Engineer: The target is an HPt domain-containing protein from Micrococcaceae: MVRMSACLPVLDPACLRELGEELGDPAGAAAFLDGYRELLPVRMDSISCAVAAQDFEAAMDRVLSLKVTSTMVGARQLAGLSTELEHLVRAESWAAAGAAMHGLARAVAALTPVLT

The starting minibinder is: MKFIRPREREGGYLVLLVYDDDSGEFYVAPLAPSPSSSSRAIVFDARRVSEEEFERLLEEFRRAA

Analyst: All structures and binding effects here are computed estimates, unconfirmed by experiment.

Engineer: Binder Phe44 hydrogen-bonds through its backbone to target Arg43. Would F44L be expected to bind less well than the start?

Analyst: No, comparable binding is predicted, so the start remains the running best. Leucine keeps that backbone bond, while the binder shifts and its Val43 meets target Phe32.

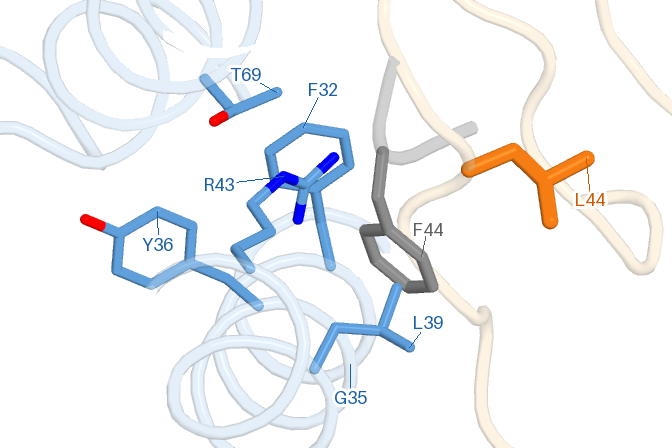
F44L near target Phe32, Tyr36 and Arg43, with the old side chain gray, the new one orange and target residues blue. The close-ups each come from a single predicted structure, whose polar contacts are dashed; the text goes by what most predictions agree on, which may be fewer bonds.

Engineer: Binder Pro6 rests on target Glu22, and binder Ile42 on Phe32. Your call on P6R/I42L: keep, cut, or indifferent?

Analyst: Indifferent; predicted binding is flat, so neither carries forward. Arg6 only grazes Glu22, and Leu42 pairs backbones with target Ala31. Binder Arg5 gains a salt bridge to target Glu18 while binder Ala46 loses its bond to Ser65, perhaps an even trade.

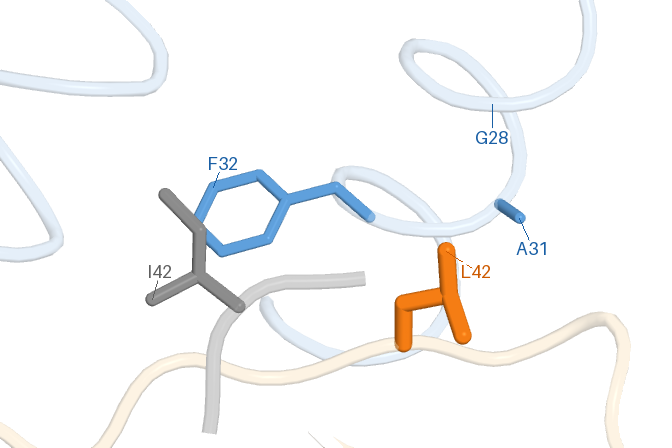
I42L, overlaid near target Ala31 and Phe32.

Engineer: Binder Ile42 contacts target Phe32, and binder Arg48 pairs with Asp61. Is I42R/R48G predicted to bind worse?

Analyst: Yes, it is predicted to, and no reliable binding mode emerges. Putting charge in a hydrophobic patch or deleting a salt bridge could each be responsible.

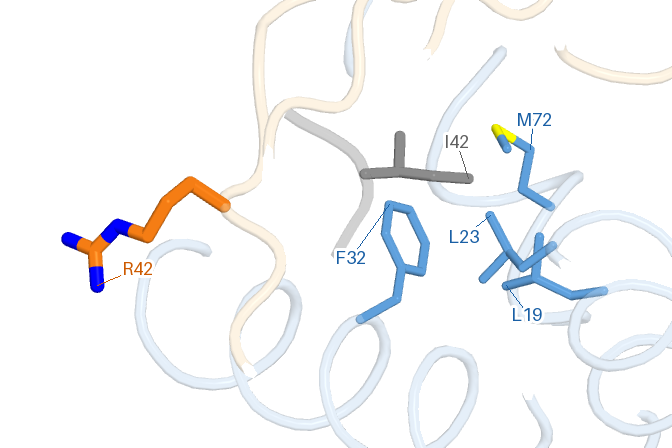
I42R, laid onto the earlier pose near target Leu23, Phe32 and Met72.

Engineer: Binder loop residue Ser36 skims target Asp34 and Glu38. How would S36P change the interaction?

Analyst: No change is expected, and the running best stands. Proline makes no lasting contact, and serine probably offers little to lose.

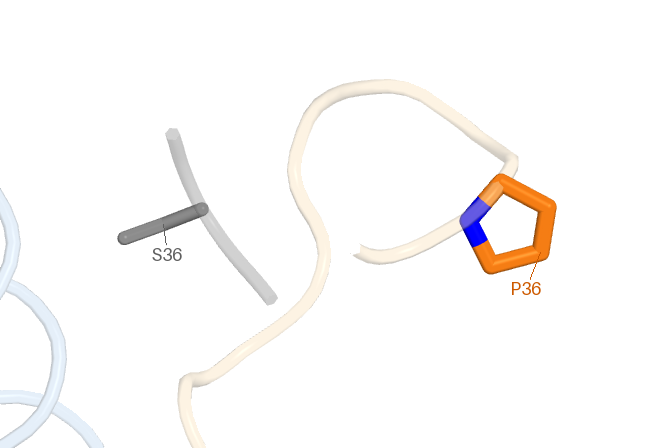
S36P, with the old binder laid onto the new pose.

Engineer: Binder Ala29 and Arg47 have no consistent target contacts. Imagine a design differing only by A29V/R47K. How would its predicted affinity compare?

Analyst: Predicted affinity is higher, making this the running best. Val29 reaches target Phe32 and Met72, while Lys47 stays unengaged. Extra hydrophobic packing is the likelier cause, despite lost contacts with target Thr71 and Val68, but neither substitution appears alone.

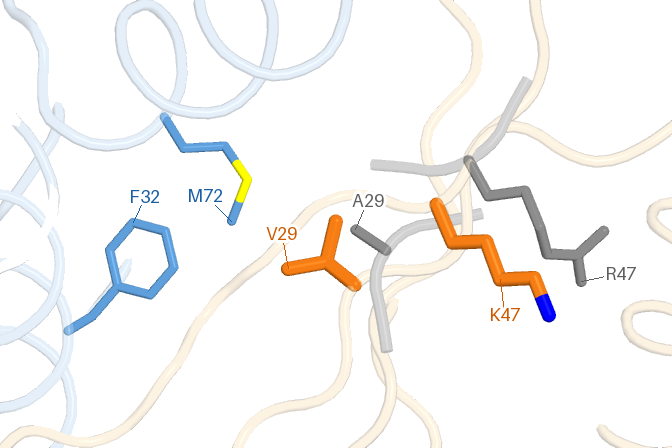
A29V/R47K, with target Phe32 and Met72.

Engineer: Binder Leu14 brushes target Leu23; binder Arg48 now bridges to Glu57 and Asp61 and lies against Leu64. How would you describe the impact of L14E/R48N?

Analyst: Negative, by prediction, with no dependable placement. Asparagine cannot replace those salt bridges, and glutamate probably suits its nonpolar neighbor poorly.

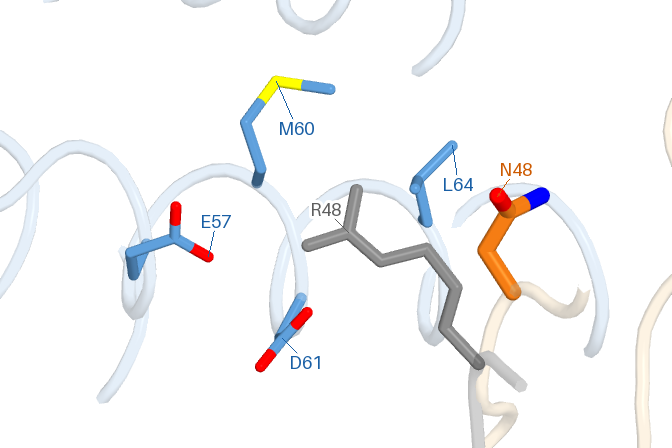
R48N near target Glu57, Asp61 and Leu64.

Engineer: Binder Glu25 leans on target Leu64, and binder Leu31 on Leu23 and Phe32. Would E25S/L31F be expected to bind less well?

Analyst: Yes, weaker binding is predicted. Ser25 loses Leu64, and Phe31 keeps only Phe32. The binder shifts, separating its Phe44 from Phe32 and breaking its Asp45 bond to target Ser65. Either substitution could drive this.

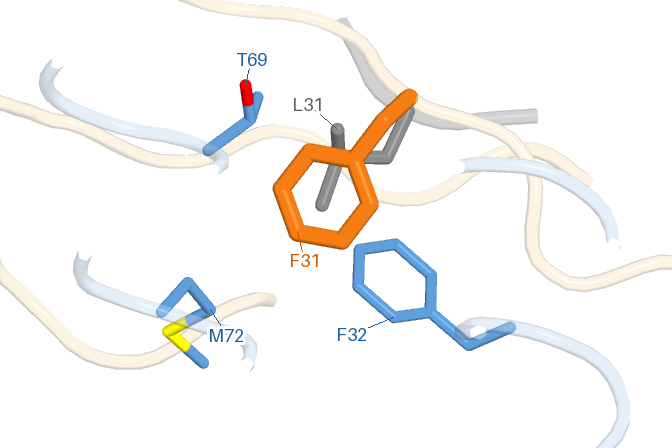
L31F, overlaid near target Phe32, Thr69 and Met72.

Engineer: Binder Ala41 just reaches target Glu38. Give me a call on A41P: keep, cut, or indifferent?

Analyst: Indifferent; computed binding is level, so alanine stays. Proline has no stable contact, suggesting this loop side chain contributes little here.

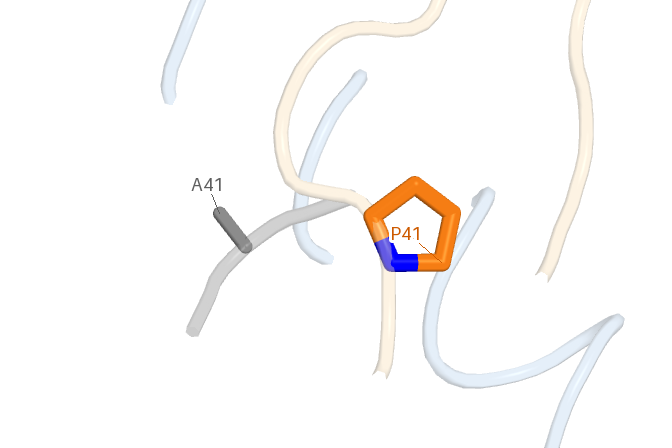
A41P, with the old binder laid onto the new pose.

Engineer: Binder Ser23 lightly contacts target Leu64, Lys67, Glu86 and Arg90. Is S23W expected to bind worse?

Analyst: Yes, modelled binding is worse, and the binder's position becomes uncertain. Tryptophan may be too bulky for a loop so near those side chains.

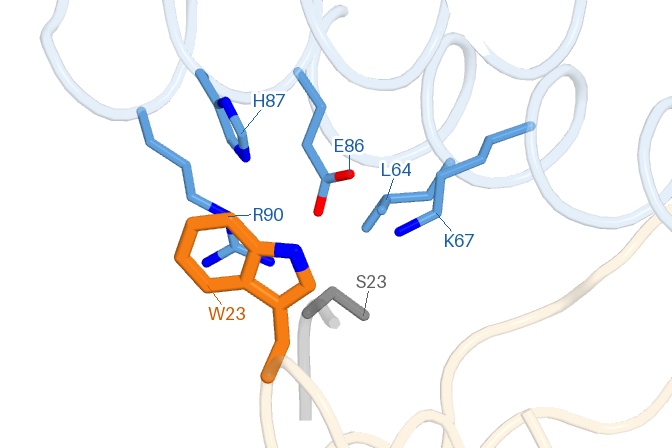
S23W near target Leu64, Lys67, Glu86 and Arg90.

Engineer: How would S23G/R48Q change the interaction, replacing that serine and the binder arginine paired with target Glu57 and Asp61?

Analyst: It is expected to weaken it, leaving no convincing arrangement. Every design removing Arg48 suffers, suggesting its charge matters, although each carries a second substitution.

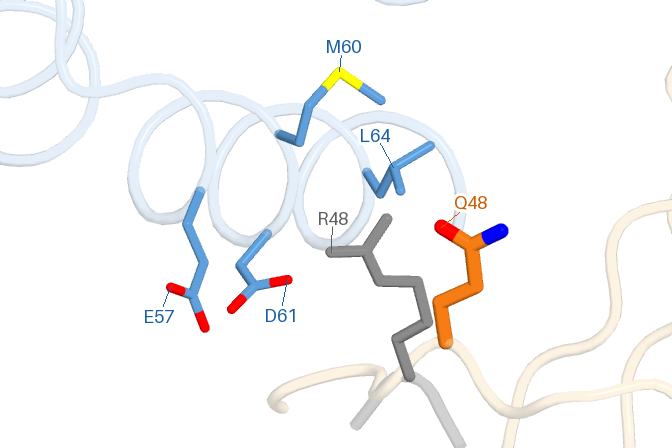
R48Q near target Glu57, Asp61 and Leu64.

Engineer: Binder Pro6 now lacks a regular contact. If only P6H changes, how would modelled affinity compare?

Analyst: Computed affinity rises, and P6H joins the running best. His6 hydrogen-bonds to the target's Glu22 backbone and touches Leu23. Binder Ser34, Ala41 and Ile42 also gain contacts with target Glu38, Asp34 and Ala31, respectively. A hydrogen-bond donor, which proline lacks, may help, though arginine brings no net gain in the earlier P6R/I42L design.

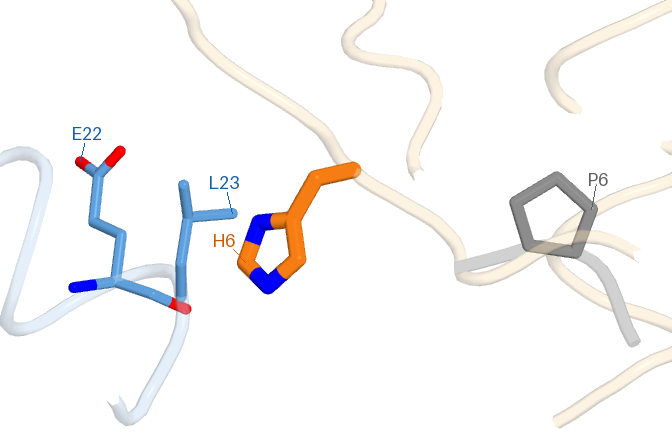
P6H, overlaid near target Glu22 and Leu23.

Engineer: Binder Ile4 grazes target Glu22; binder Phe44 nestles among Phe32, Tyr36, Thr69, Met72 and Val73. What is the impact of I4R/F44W?

Analyst: Most likely negative, the predictions say. Arg4 finds no partner. Trp44 keeps Phe32, Tyr36 and the bond to target Arg43, and adds Gly35, but loses the other three. The larger ring may not fit this pocket.

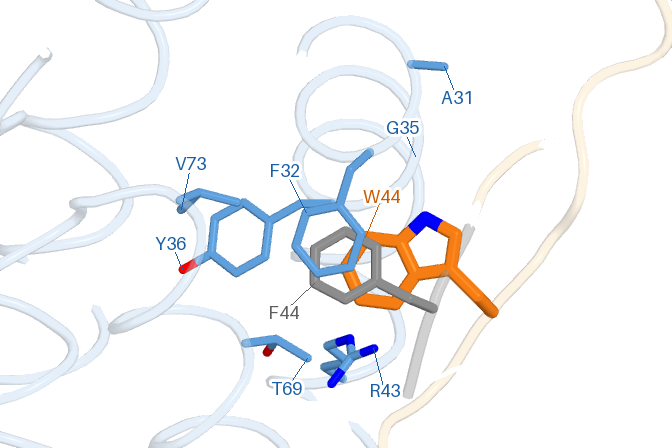
F44W near target Phe32, Gly35, Tyr36 and Arg43.

Engineer: Binder Asp20 pairs with target Lys67; binder Ala46 touches Val68 and bonds through its backbone to Ser65. Would weaker binding be expected from D20Y/A46Y?

Analyst: Yes, far weaker binding is predicted, without a trustworthy pose. Tyr20 removes a complementary charge, and Tyr46 probably crowds the target helix; their effects cannot be separated.

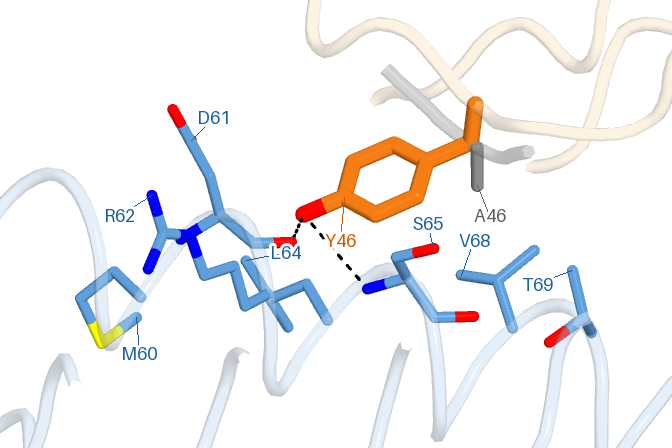
A46Y near target Leu64, Ser65 and Val68.

Engineer: Binder Lys2 has no fixed partner, while Phe44 fills that target pocket. K2R/F44H: keep, cut, or indifferent?

Analyst: Cut; predicted binding worsens. Arg2 remains unengaged, His44 merely brushes target Arg43, and contacts with target Ala31, Asp34 and Glu38 drop away. Histidine is probably too polar for the pocket.

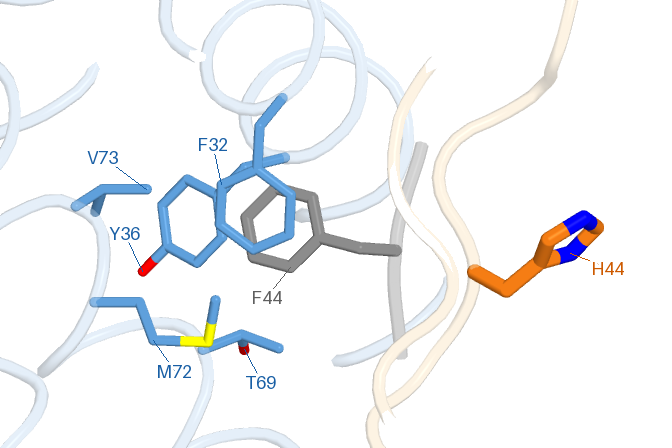
F44H near target Phe32, Tyr36 and Met72.

Engineer: Binder Val43 sits against target Leu39. Is V43S expected to bind worse?

Analyst: Yes, worse in the prediction. Serine scarcely reaches Leu39. As a lone substitution, it points directly to the value of a nonpolar side chain here, though valine's preference for strands may also matter.

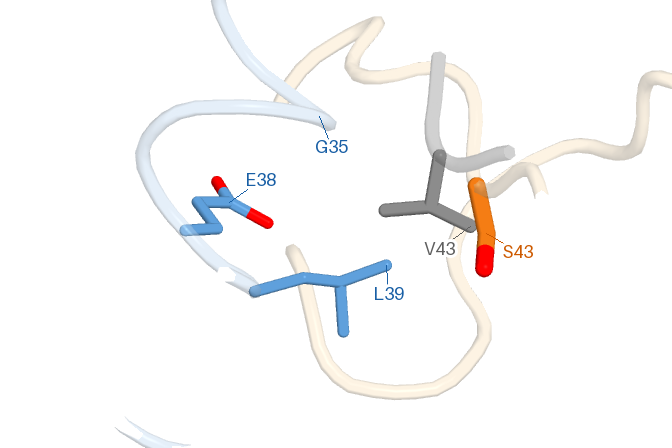
V43S near target Gly35, Glu38 and Leu39.

Engineer: Binder Ser34 hydrogen-bonds to target Glu38; binder Asp45 bridges to Arg43 and Arg62 and bonds to Ser65. How would S34Y/D45E change the interaction?

Analyst: It is predicted to weaken it greatly. The binder moves, Tyr34 disengages, and Glu45 only skims Arg43 and Ser65. Charge is conserved, so this network may need aspartate's shorter reach, although tyrosine could also cause the disruption.

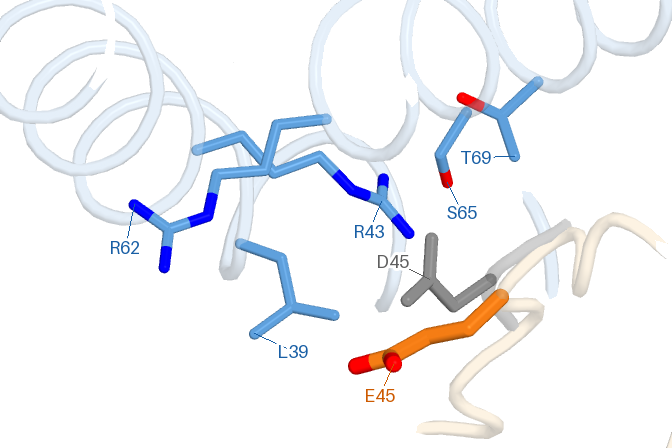
D45E near target Arg43, Arg62 and Ser65.

Engineer: Imagine I4K/F44L, changing the binder's faint contact with target Glu22 and its pocket-filling ring. How would predicted affinity compare?

Analyst: Modelled affinity is much lower. Neither new residue holds a contact, and links to target Ala31, Asp34 and Glu38 disappear. F44L is neutral in the starting design, where Phe44 lacks this packing, so leucine may be costly only once the ring is seated. Lys4 could contribute too.

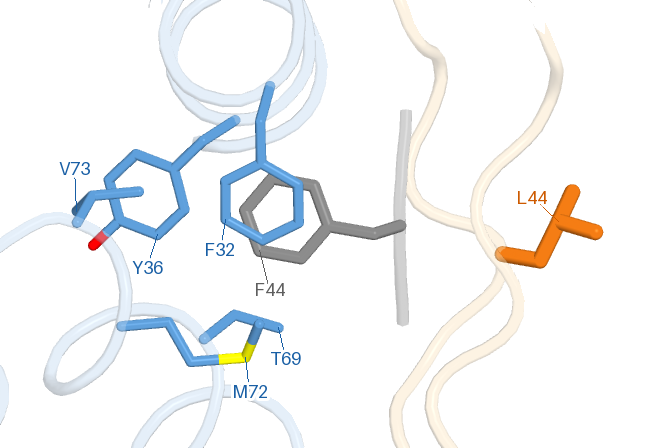
F44L near target Phe32, Tyr36 and Val73.

Engineer: Binder Ser36 grazes target Glu38; binder Ile42 touches Ala31 and Phe32, sharing a backbone bond with Ala31. How would you describe the impact of S36P/I42V?

Analyst: Strongly negative, as computed. Both positions disengage, the binder shifts, and contacts with target Asp34, Glu38 and Leu39 go. Valine may be too short, or proline, tolerated earlier, may distort a loop that now engages the target.

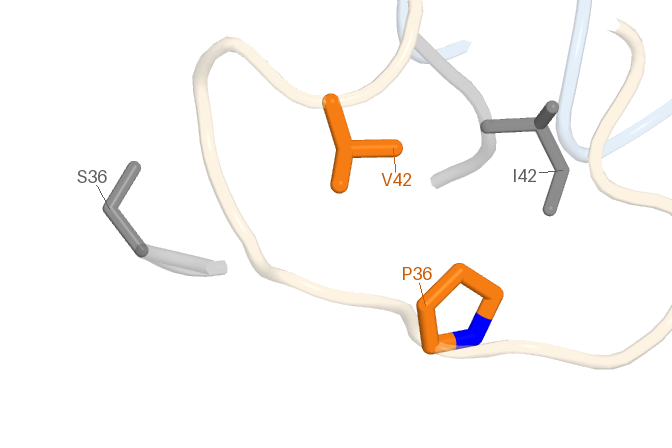
S36P/I42V, with the old binder laid onto the new pose.

Engineer: Binder His6 bonds to the target's Glu22 backbone and touches Leu23; binder Leu31 meets Phe32. Would H6R/L31F be expected to bind less well?

Analyst: No, better binding is predicted, and both enter the running best. Arg6 keeps the backbone bond but releases Leu23, while Phe31 spans Leu23 and Phe32. Binder Met1, Val43 and Arg48 gain contacts with target Met72, Gly35 and Glu57, respectively. The ring may cover this hydrophobic patch better, but the E25S/L31F result suggests any benefit depends on context.

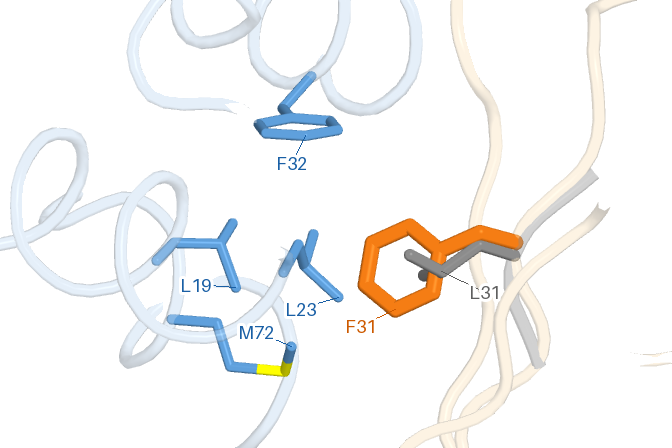
L31F near target Leu19, Leu23, Phe32 and Met72.

Engineer: Which design is best overall?

Analyst: That one, carrying P6R/A29V/L31F/R47K relative to the start. It is predicted to bind far better, with a confidently modelled interface: MKFIRRREREGGYLVLLVYDDDSGEFYVVPFAPSPSSSSRAIVFDAKRVSEEEFERLLEEFRRAA

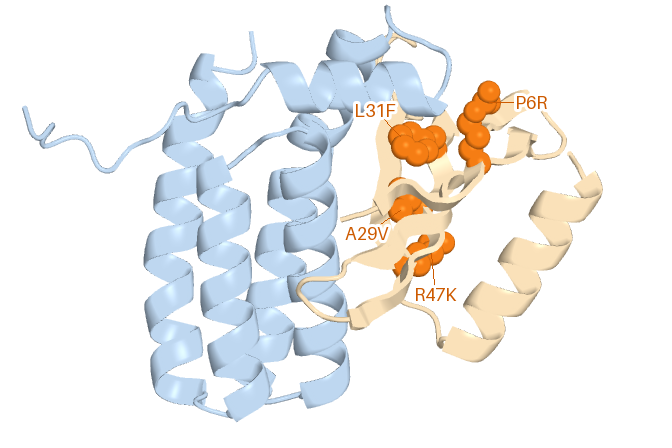
The final complex, with the target pale blue, the binder pale orange and side chains differing from the start as orange spheres.

Engineer: What does this target want from a binder?

Analyst: The predictions favor a closely fitted hydrophobic center: binder Phe44 among target Phe32, Tyr36, Thr69, Met72 and Val73, supported by binder Val29 on Met72, Phe31 on Leu23 and Phe32, Ile42 on Ala31 and Phe32, and Val43 on Leu39.

Around it, they favor complementary charges, with binder Asp20 facing target Lys67, Asp45 facing Arg43, and Arg48 facing Glu57 and Asp61. They also favor a donor at binder position 6 for the target's Glu22 backbone, and small residues at binder positions 23, 34 and 46.

They disfavor polar replacements in the hydrophobic center, resizing a seated Phe44, lengthening Asp45, neutralizing Arg48 and adding bulk where the binder lies close to a helix. Of these warnings, only those against V43S and S23W rest on single substitutions; the others are inferred from pairs.